# Designing a minibinder for the ferric uptake regulation protein

The target is the bacterial ferric uptake regulation protein: MNERILRFESALKAAGLKLTYQRLEIYRELAKADDHPTVEILYQRLKNRMPTLSLDTIYRTLATLEEHGLITRVQTAESQAHFELTVPHHHHLICEKCGKITDFDWPAVDDAPLPEKVSCWGKVFHRKAILHGRCLGCQHILT

The starting binder is: SEEIFALLREAFGGATDEEISEFVYRLFFPDEEDRKRAAEFDEEIVIKEMERFLKEMLEEYRAEQ

Co-folded model of the target and the binder:
Amino acid sequence: MNERILRFESALKAAGLKLTYQRLEIYRELAKADDHPTVEILYQRLKNRMPTLSLDTIYRTLATLEEHGLITRVQTAESQAHFELTVPHHHHLICEKCGKITDFDWPAVDDAPLPEKVSCWGKVFHRKAILHGRCLGCQHILT
Amino acid sequence: SEEIFALLREAFGGATDEEISEFVYRLFFPDEEDRKRAAEFDEEIVIKEMERFLKEMLEEYRAEQ
């Protein structure tokens, strides 16, 4: 809990960003989330304790944090973007039926040597596998 | 309010009341849009929001000790 705030503060300083109430609160809410919330979900979760919060503030804050690599937009087939704290070595399963996003670890992908074309292209900072399919709970519905 | 400010004085040991007030101001109102937004609400609502956050932050700080 305190460790997440200290890491976030250090990352903000490293990115040249000032610590603010809005950035801390939005980051803390994402740190508690395990369901990859959208902006609207974040707003609904925050509005009671942050009456002065606007959707525009959330959009601005998320854009800044994403630009500096502190949070990650989760790409799905849906139109609404989902968000999470940036976690190294972390991949996604996306069920195309129910839309649930599930995190998983895949050391073989994280540690694999990069293909020569990629290594010659430049420096790679992140890699992320996104697997689309149908979760077990949704597969039996097809039949 | 006064209880939270006393805790802030202890946490920032040696800081003046003016320095503490400046920290709180910059934390909550970093730019003009945040100030304009806050002005749209009753002062009591804004103060309660600020006190809630400061209490939580200080509780987390003390738990690290």

Nothing here rests on measurement; every structure and every effect on binding is a prediction.

## Around target Y21 and T52

Binder L27, in helix 2, rests against target L19, T20 and Y21 and shares a backbone hydrogen bond with Y21. Binder E51, in helix 4, has no steady contact. How does L27->F + E51->K affect binding?

Most likely for the better. F27 keeps the same partners and K51 stays clear of the target. The larger ring may fill the site better, though neither swap is tested alone. This design becomes the baseline, the best so far, on which further swaps are made.

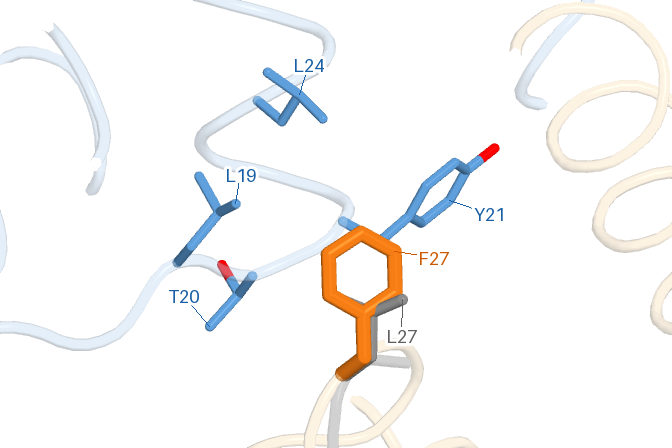
Binder L27->F beside target L19, T20, Y21 and L24, with the old side chain gray, the new one orange and the target blue. Throughout, dashed lines are the polar contacts of just the one model drawn; the description keeps to bonds found in a majority of the models.

Binder R37, in helix 3, hydrogen-bonds to the backbone of target T52 and L53 and leans on S54. Does R37->F weaken binding?

Yes, the prediction is that it does, so the baseline stands. F37 makes no lasting contact, probably because a phenyl ring cannot donate hydrogen bonds to the target loop's backbone.

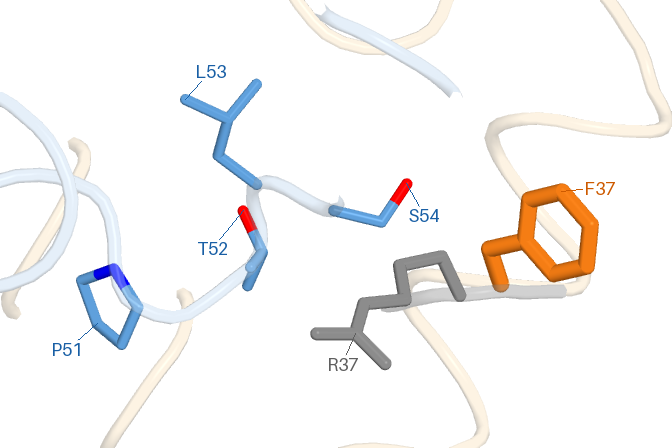
Binder R37->F near target P51, T52, L53 and S54.

Binder E49, in helix 4, hydrogen-bonds to target Y21 and to both the side chain and backbone of T52, while nestling against these residues, M50 and P51. Binder M57 grazes target I5 and R28. Does E49->Q + M57->Y gain or lose affinity?

It loses predicted affinity and is dropped. Q49 holds the loop but gives up the hydrogen bond to Y21, and Y57 only brushes I5. Binder R52 also loses its bonds to target Y21 and E25. The charge of E49 may organize this network, but the second swap clouds the inference.

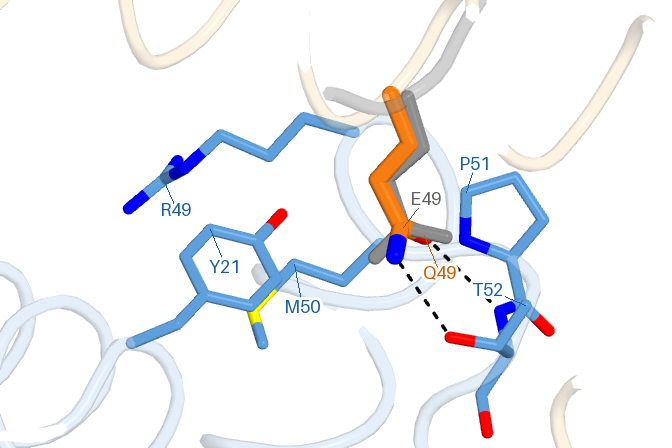
Binder E49->Q among target Y21, R49, M50, P51 and T52.

Binder F27 lies on target L19, T20 and Y21, and binder F53, in helix 4, lies on Y21, L24 and E25. Is F27->L + F53->H predicted to bind more strongly?

No, it appears to bind far more weakly, with no reliable bound arrangement. The starting design managed with leucine at 27, so suspicion falls on the smaller, more polar histidine. The baseline stays.

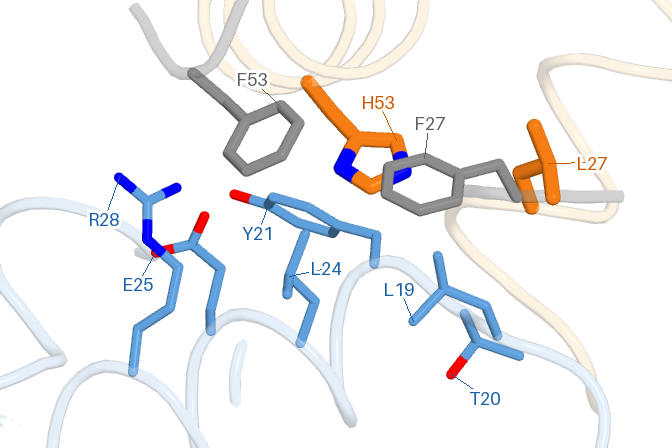
Binder F27->L + F53->H with target L19, T20, Y21, L24, E25 and R28.

Binder F27 covers the target's L19 to Y21 stretch, while binder R37 bonds to the backbone of target T52 and L53. Does F27->R + R37->E reduce binding?

Yes, predicted binding falls sharply, and the pair is discarded. The model cannot place this variant with confidence. Putting a charge in a packing site and replacing a hydrogen-bond donor with an acceptor could both contribute.

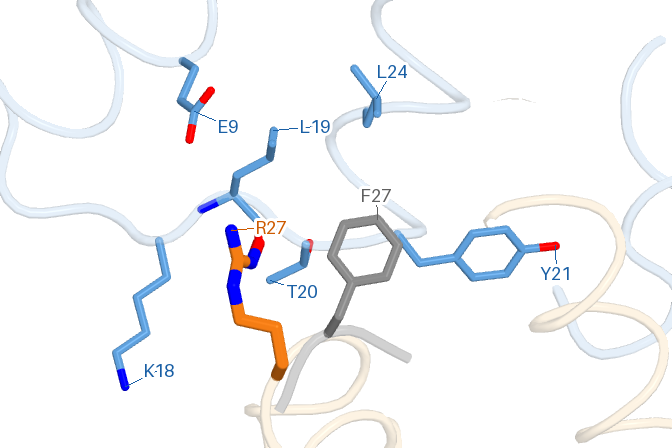
Binder F27->R near target K18, L19, T20, Y21 and L24.

Binder F41, in a loop, sits on target P51 and T52, and binder F53 contacts target Y21, L24 and E25. What happens to binding with F41->H + F53->N?

It is expected to drop steeply, so neither swap is kept. No convincing complex emerges. Two hydrophobic rings have become polar groups, which probably gain less from burial.

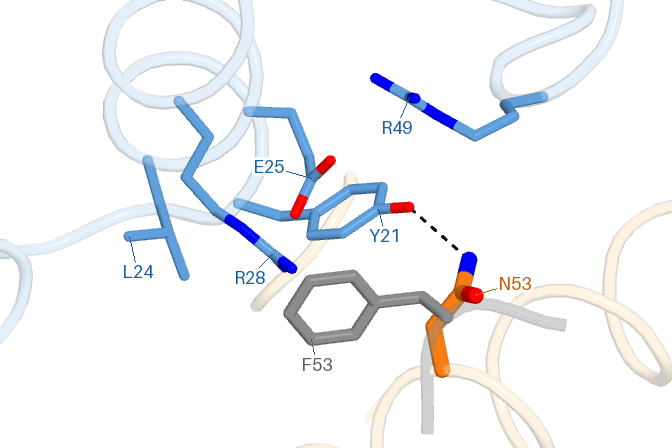
Binder F53->N facing target Y21, L24, E25, R28 and R49.

## The periphery

Binder A6, in helix 1, has no regular contact with the target. What impact does A6->K have on binding?

A negligible one, most likely. K6 does not engage the target either, which would explain the indifference. The baseline keeps alanine.

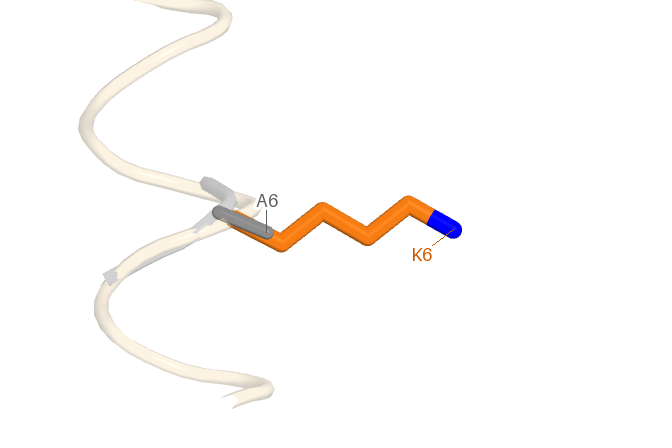
Binder A6->K, with no target residue close enough to draw.

Binder G13 lies in a loop and makes no steady contact, while binder E64, at the end of helix 4, touches target N2. Does G13->P + E64->A weaken binding?

No, it is predicted to strengthen it, and both swaps join the baseline. Neither new residue holds on to the target, so contacts do not explain the gain. Proline might stiffen the loop, or alanine favor the helix.

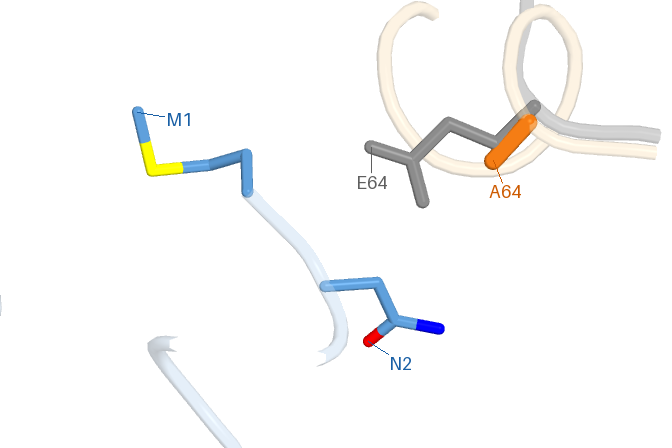
Binder E64->A near target M1 and N2.

## Target Y21 and its neighboring loop

Binder E49 links target Y21 to T52, and binder F53 presses on target Y21, L24 and E25. Does E49->I + F53->W gain or lose affinity?

It loses a great deal of predicted affinity and is set aside. Its position on the target becomes uncertain. Isoleucine cannot make glutamate's hydrogen bonds and tryptophan may be too bulky, but this round cannot separate the two.

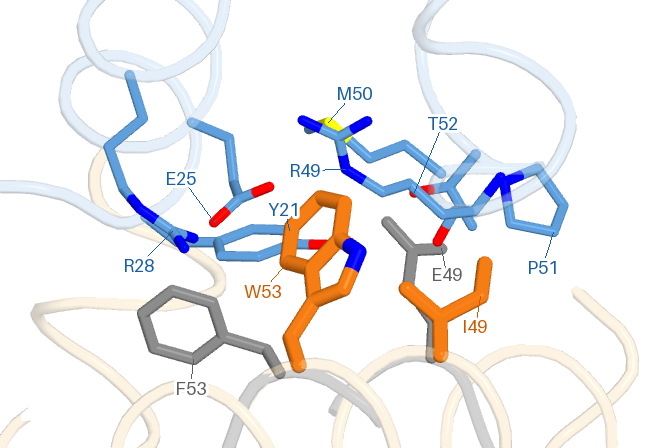
Binder E49->I + F53->W, drawn on the baseline's pose with target Y21, E25, R28 and R49 through T52.

Binder F41 rests on target P51 and T52. Is F41->I predicted to bind more strongly?

No, it appears comparable, and F41 stays. I41 touches only T52, but binder V46 now meets target T52 and binder P30 meets target Q22. These contacts may compensate, and a ring seems optional here.

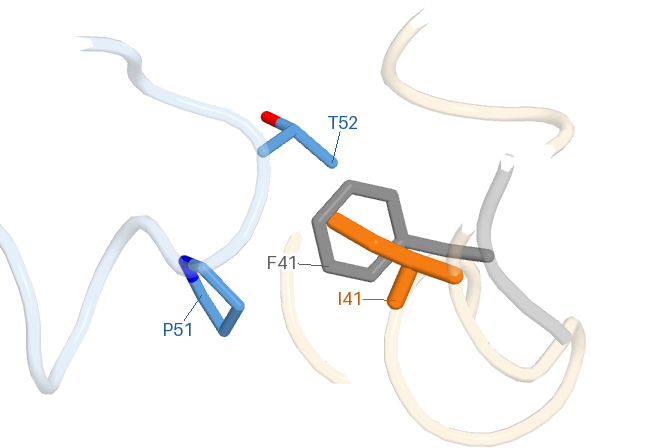
Binder F41->I beside target P51 and T52.

Binder F27 packs against target L19, T20 and Y21, with a backbone hydrogen bond to Y21. Does F27->Y reduce binding?

Yes, computed binding falls a long way, so F27 is retained. Y27 makes the same contacts, leaving the loss unexplained. Perhaps its hydroxyl is crowded, or shielded from water without a partner.

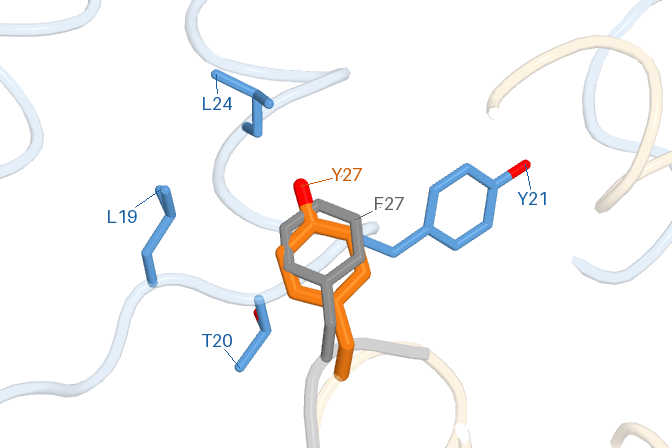
Binder F27->Y with target L19, T20, Y21 and L24.

Binder R37 now leans on target T52 while bonding to the backbone of T52 and L53. Binder E49 bonds to target Y21 and T52. Suppose R37->V + E49->Q is introduced: what happens to binding?

Predicted binding decreases, and the baseline is unchanged. V37 only skims T52, and Q49 again keeps its bonds to T52 while losing the one to Y21. Either loss of hydrogen bonding could be responsible.

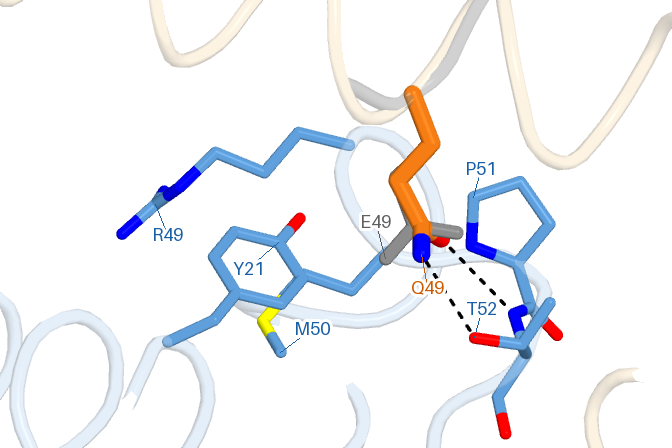
Binder E49->Q beside target Y21 and R49 through T52.

Binder F27 lies along target L19 to Y21, and binder E49 bridges target Y21 and T52. How would you describe the impact of F27->I + E49->F on binding?

Strongly negative, most likely, and the pair is not kept. No trustworthy binding mode is found. Branched isoleucine may fit poorly at 27, and phenylalanine at 49 would leave polar target groups without their partner.

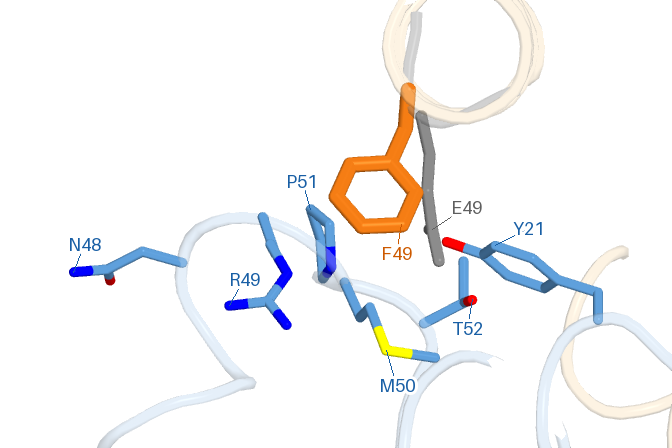
Binder E49->F, placed on the baseline's pose among target Y21 and N48 through T52.

Binder E49 and F53 both touch target Y21, the first also reaching T52 and the second L24 and E25. Does E49->Q + F53->H weaken binding?

Yes, severely in the prediction, so the baseline holds. The variant has no dependable placement. Both other Q49 designs kept one, whereas the other H53 design did not, which points to histidine without isolating it.

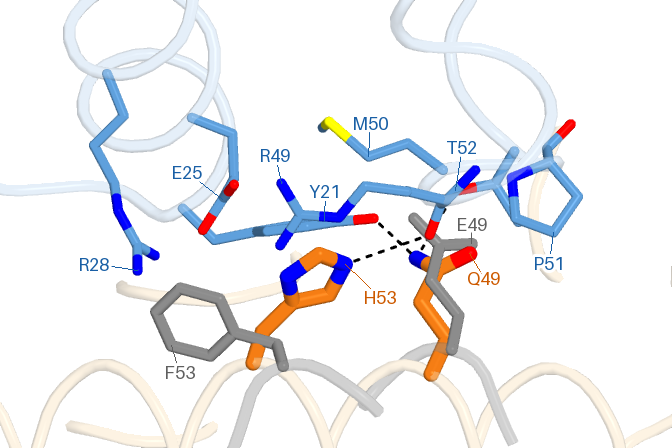
Binder E49->Q + F53->H with target Y21, E25, R28 and R49 through T52.

## The face of binder helix 4

Binder R52 forms a salt bridge with target E25 and lies against target R49 despite their like charges. Binder E60 forms a salt bridge with target R28. Does R52->K + E60->S gain or lose affinity?

It is predicted to lose heavily and is discarded. The docking becomes unreliable. Lysine keeps the charge but lacks arginine's flat, multidentate head, and serine cannot form a salt bridge, so either swap might matter.

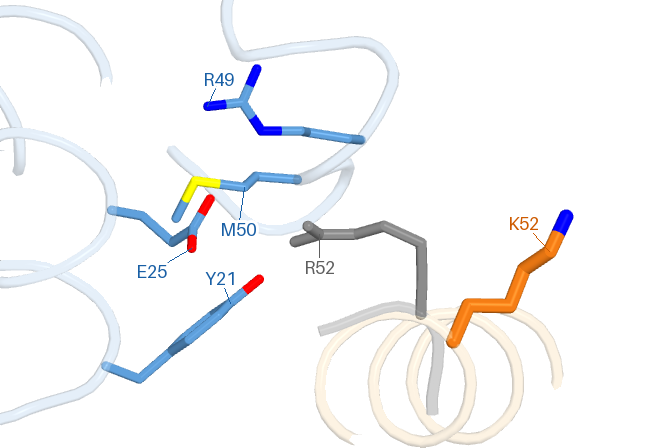
Binder R52->K, set on the baseline's pose near target Y21, E25, R49 and M50.

Binder E49 hydrogen-bonds to target Y21 and T52 and fits against M50 and P51. Is E49->I, on its own, predicted to bind more strongly?

No, it appears to bind much more weakly, and E49 remains. With no credible complex left, this swap alone could account for the earlier result with W53. Hydrophobic packing apparently cannot replace the glutamate's polar bonds.

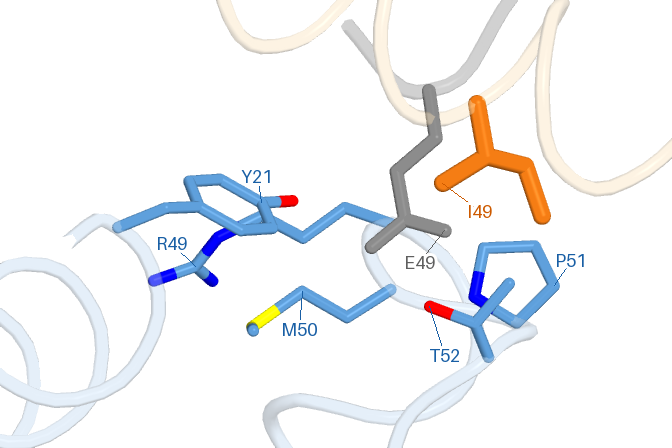
Binder E49->I, shown on the baseline's pose with target Y21 and R49 through T52.

Binder I45 touches target P51, and binder E60 pairs with target R28. Does I45->V + E60->P reduce binding?

No, predicted binding holds, though without a gain the baseline stays. V45 still reaches P51, while P60 has no steady partner. The salt bridge from position 60 thus looks dispensable, which makes R52->K the likelier cause of the loss seen with S60.

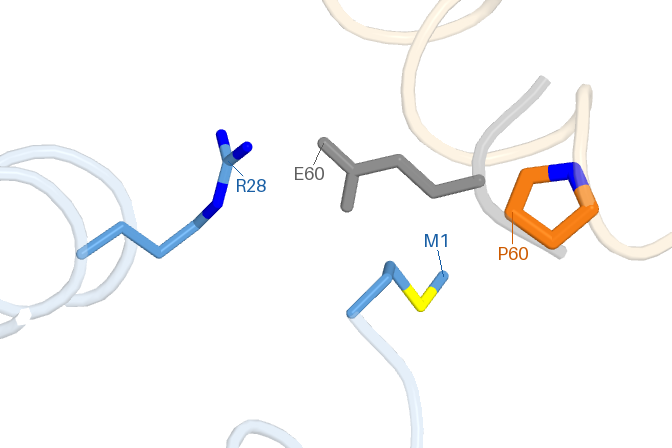
Binder E60->P near target M1 and R28.

Binder E49 spans target Y21 and the M50 to T52 loop. What happens to binding if it is shortened by E49->T?

It is expected to decrease greatly, so glutamate is kept. T49 touches only P51 and makes none of the hydrogen bonds, probably for lack of reach and charge. New contacts from binder P30 to target Q22 and binder D34 to target T57 do not make up the difference, and binder R26 comes near the like-charged target K18.

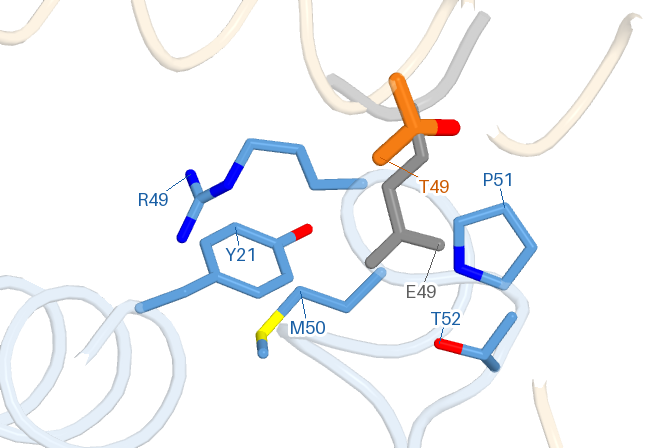
Binder E49->T among target Y21 and R49 through T52.

## Near target Q22 and T57

Binder D34, in helix 3, makes only glancing contact with target Q22. What is the impact of D34->Q on binding?

Positive, most likely, and the swap enters the baseline. Q34 settles against target Q22 and hydrogen-bonds to T57. The longer, neutral side chain probably reaches both partners more easily.

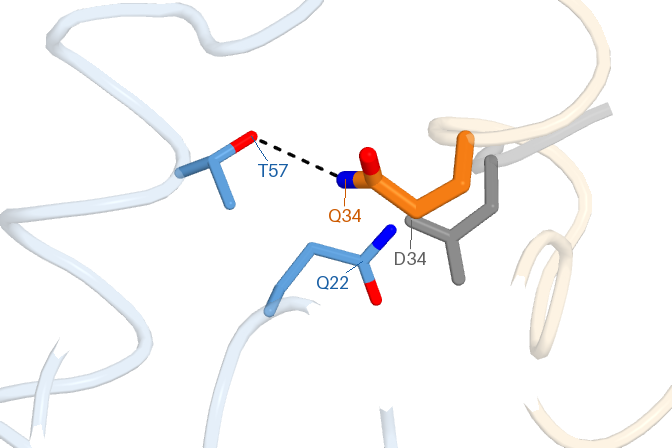
Binder D34->Q with target Q22 and T57.

## What this target wants from a binder

The best design carries G13->P + L27->F + D34->Q + E51->K + E64->A and is predicted to bind far better than the start, with a confidently modelled interface.

Its sequence is: SEEIFALLREAFPGATDEEISEFVYRFFFPDEEQRKRAAEFDEEIVIKEMKRFLKEMLEEYRAAQ

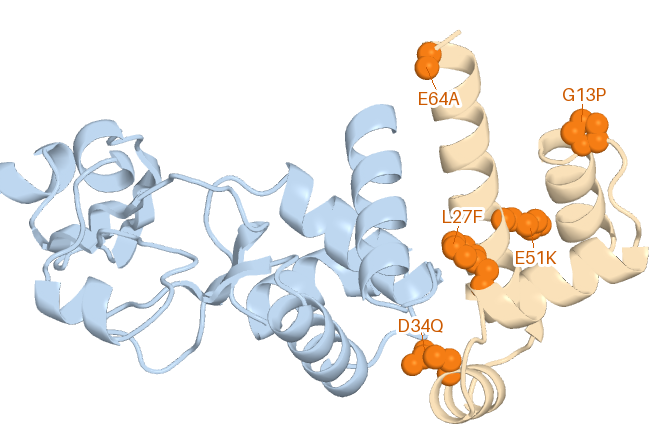
The whole final complex, with the target pale blue, the binder pale orange and side chains that differ from the start as orange spheres.

The predictions favor a binder that surrounds target Y21 and grips the M50 to S54 loop. The clearest requirement is glutamate at binder position 49, linking target Y21 and T52; shorter or hydrophobic replacements are very costly, and glutamine appears only in designs predicted to be weaker. Phenylalanine is favored at binder 27, where even an added hydroxyl is best avoided. It is also favored at 53, although that position was only changed alongside others.

Around this core, the predictions favor arginine at binder 37 to bond to the loop's backbone, glutamine at 34 to reach target Q22 and T57, and, less certainly, arginine at 52 opposite target E25. Binder positions 41 and 45 accept somewhat smaller hydrophobic residues, and 6 and 60 look permissive. Above all, the predictions argue against polar or charged groups at the two phenylalanines flanking target Y21, and against hydrophobic ones where the target's loop needs hydrogen bonds.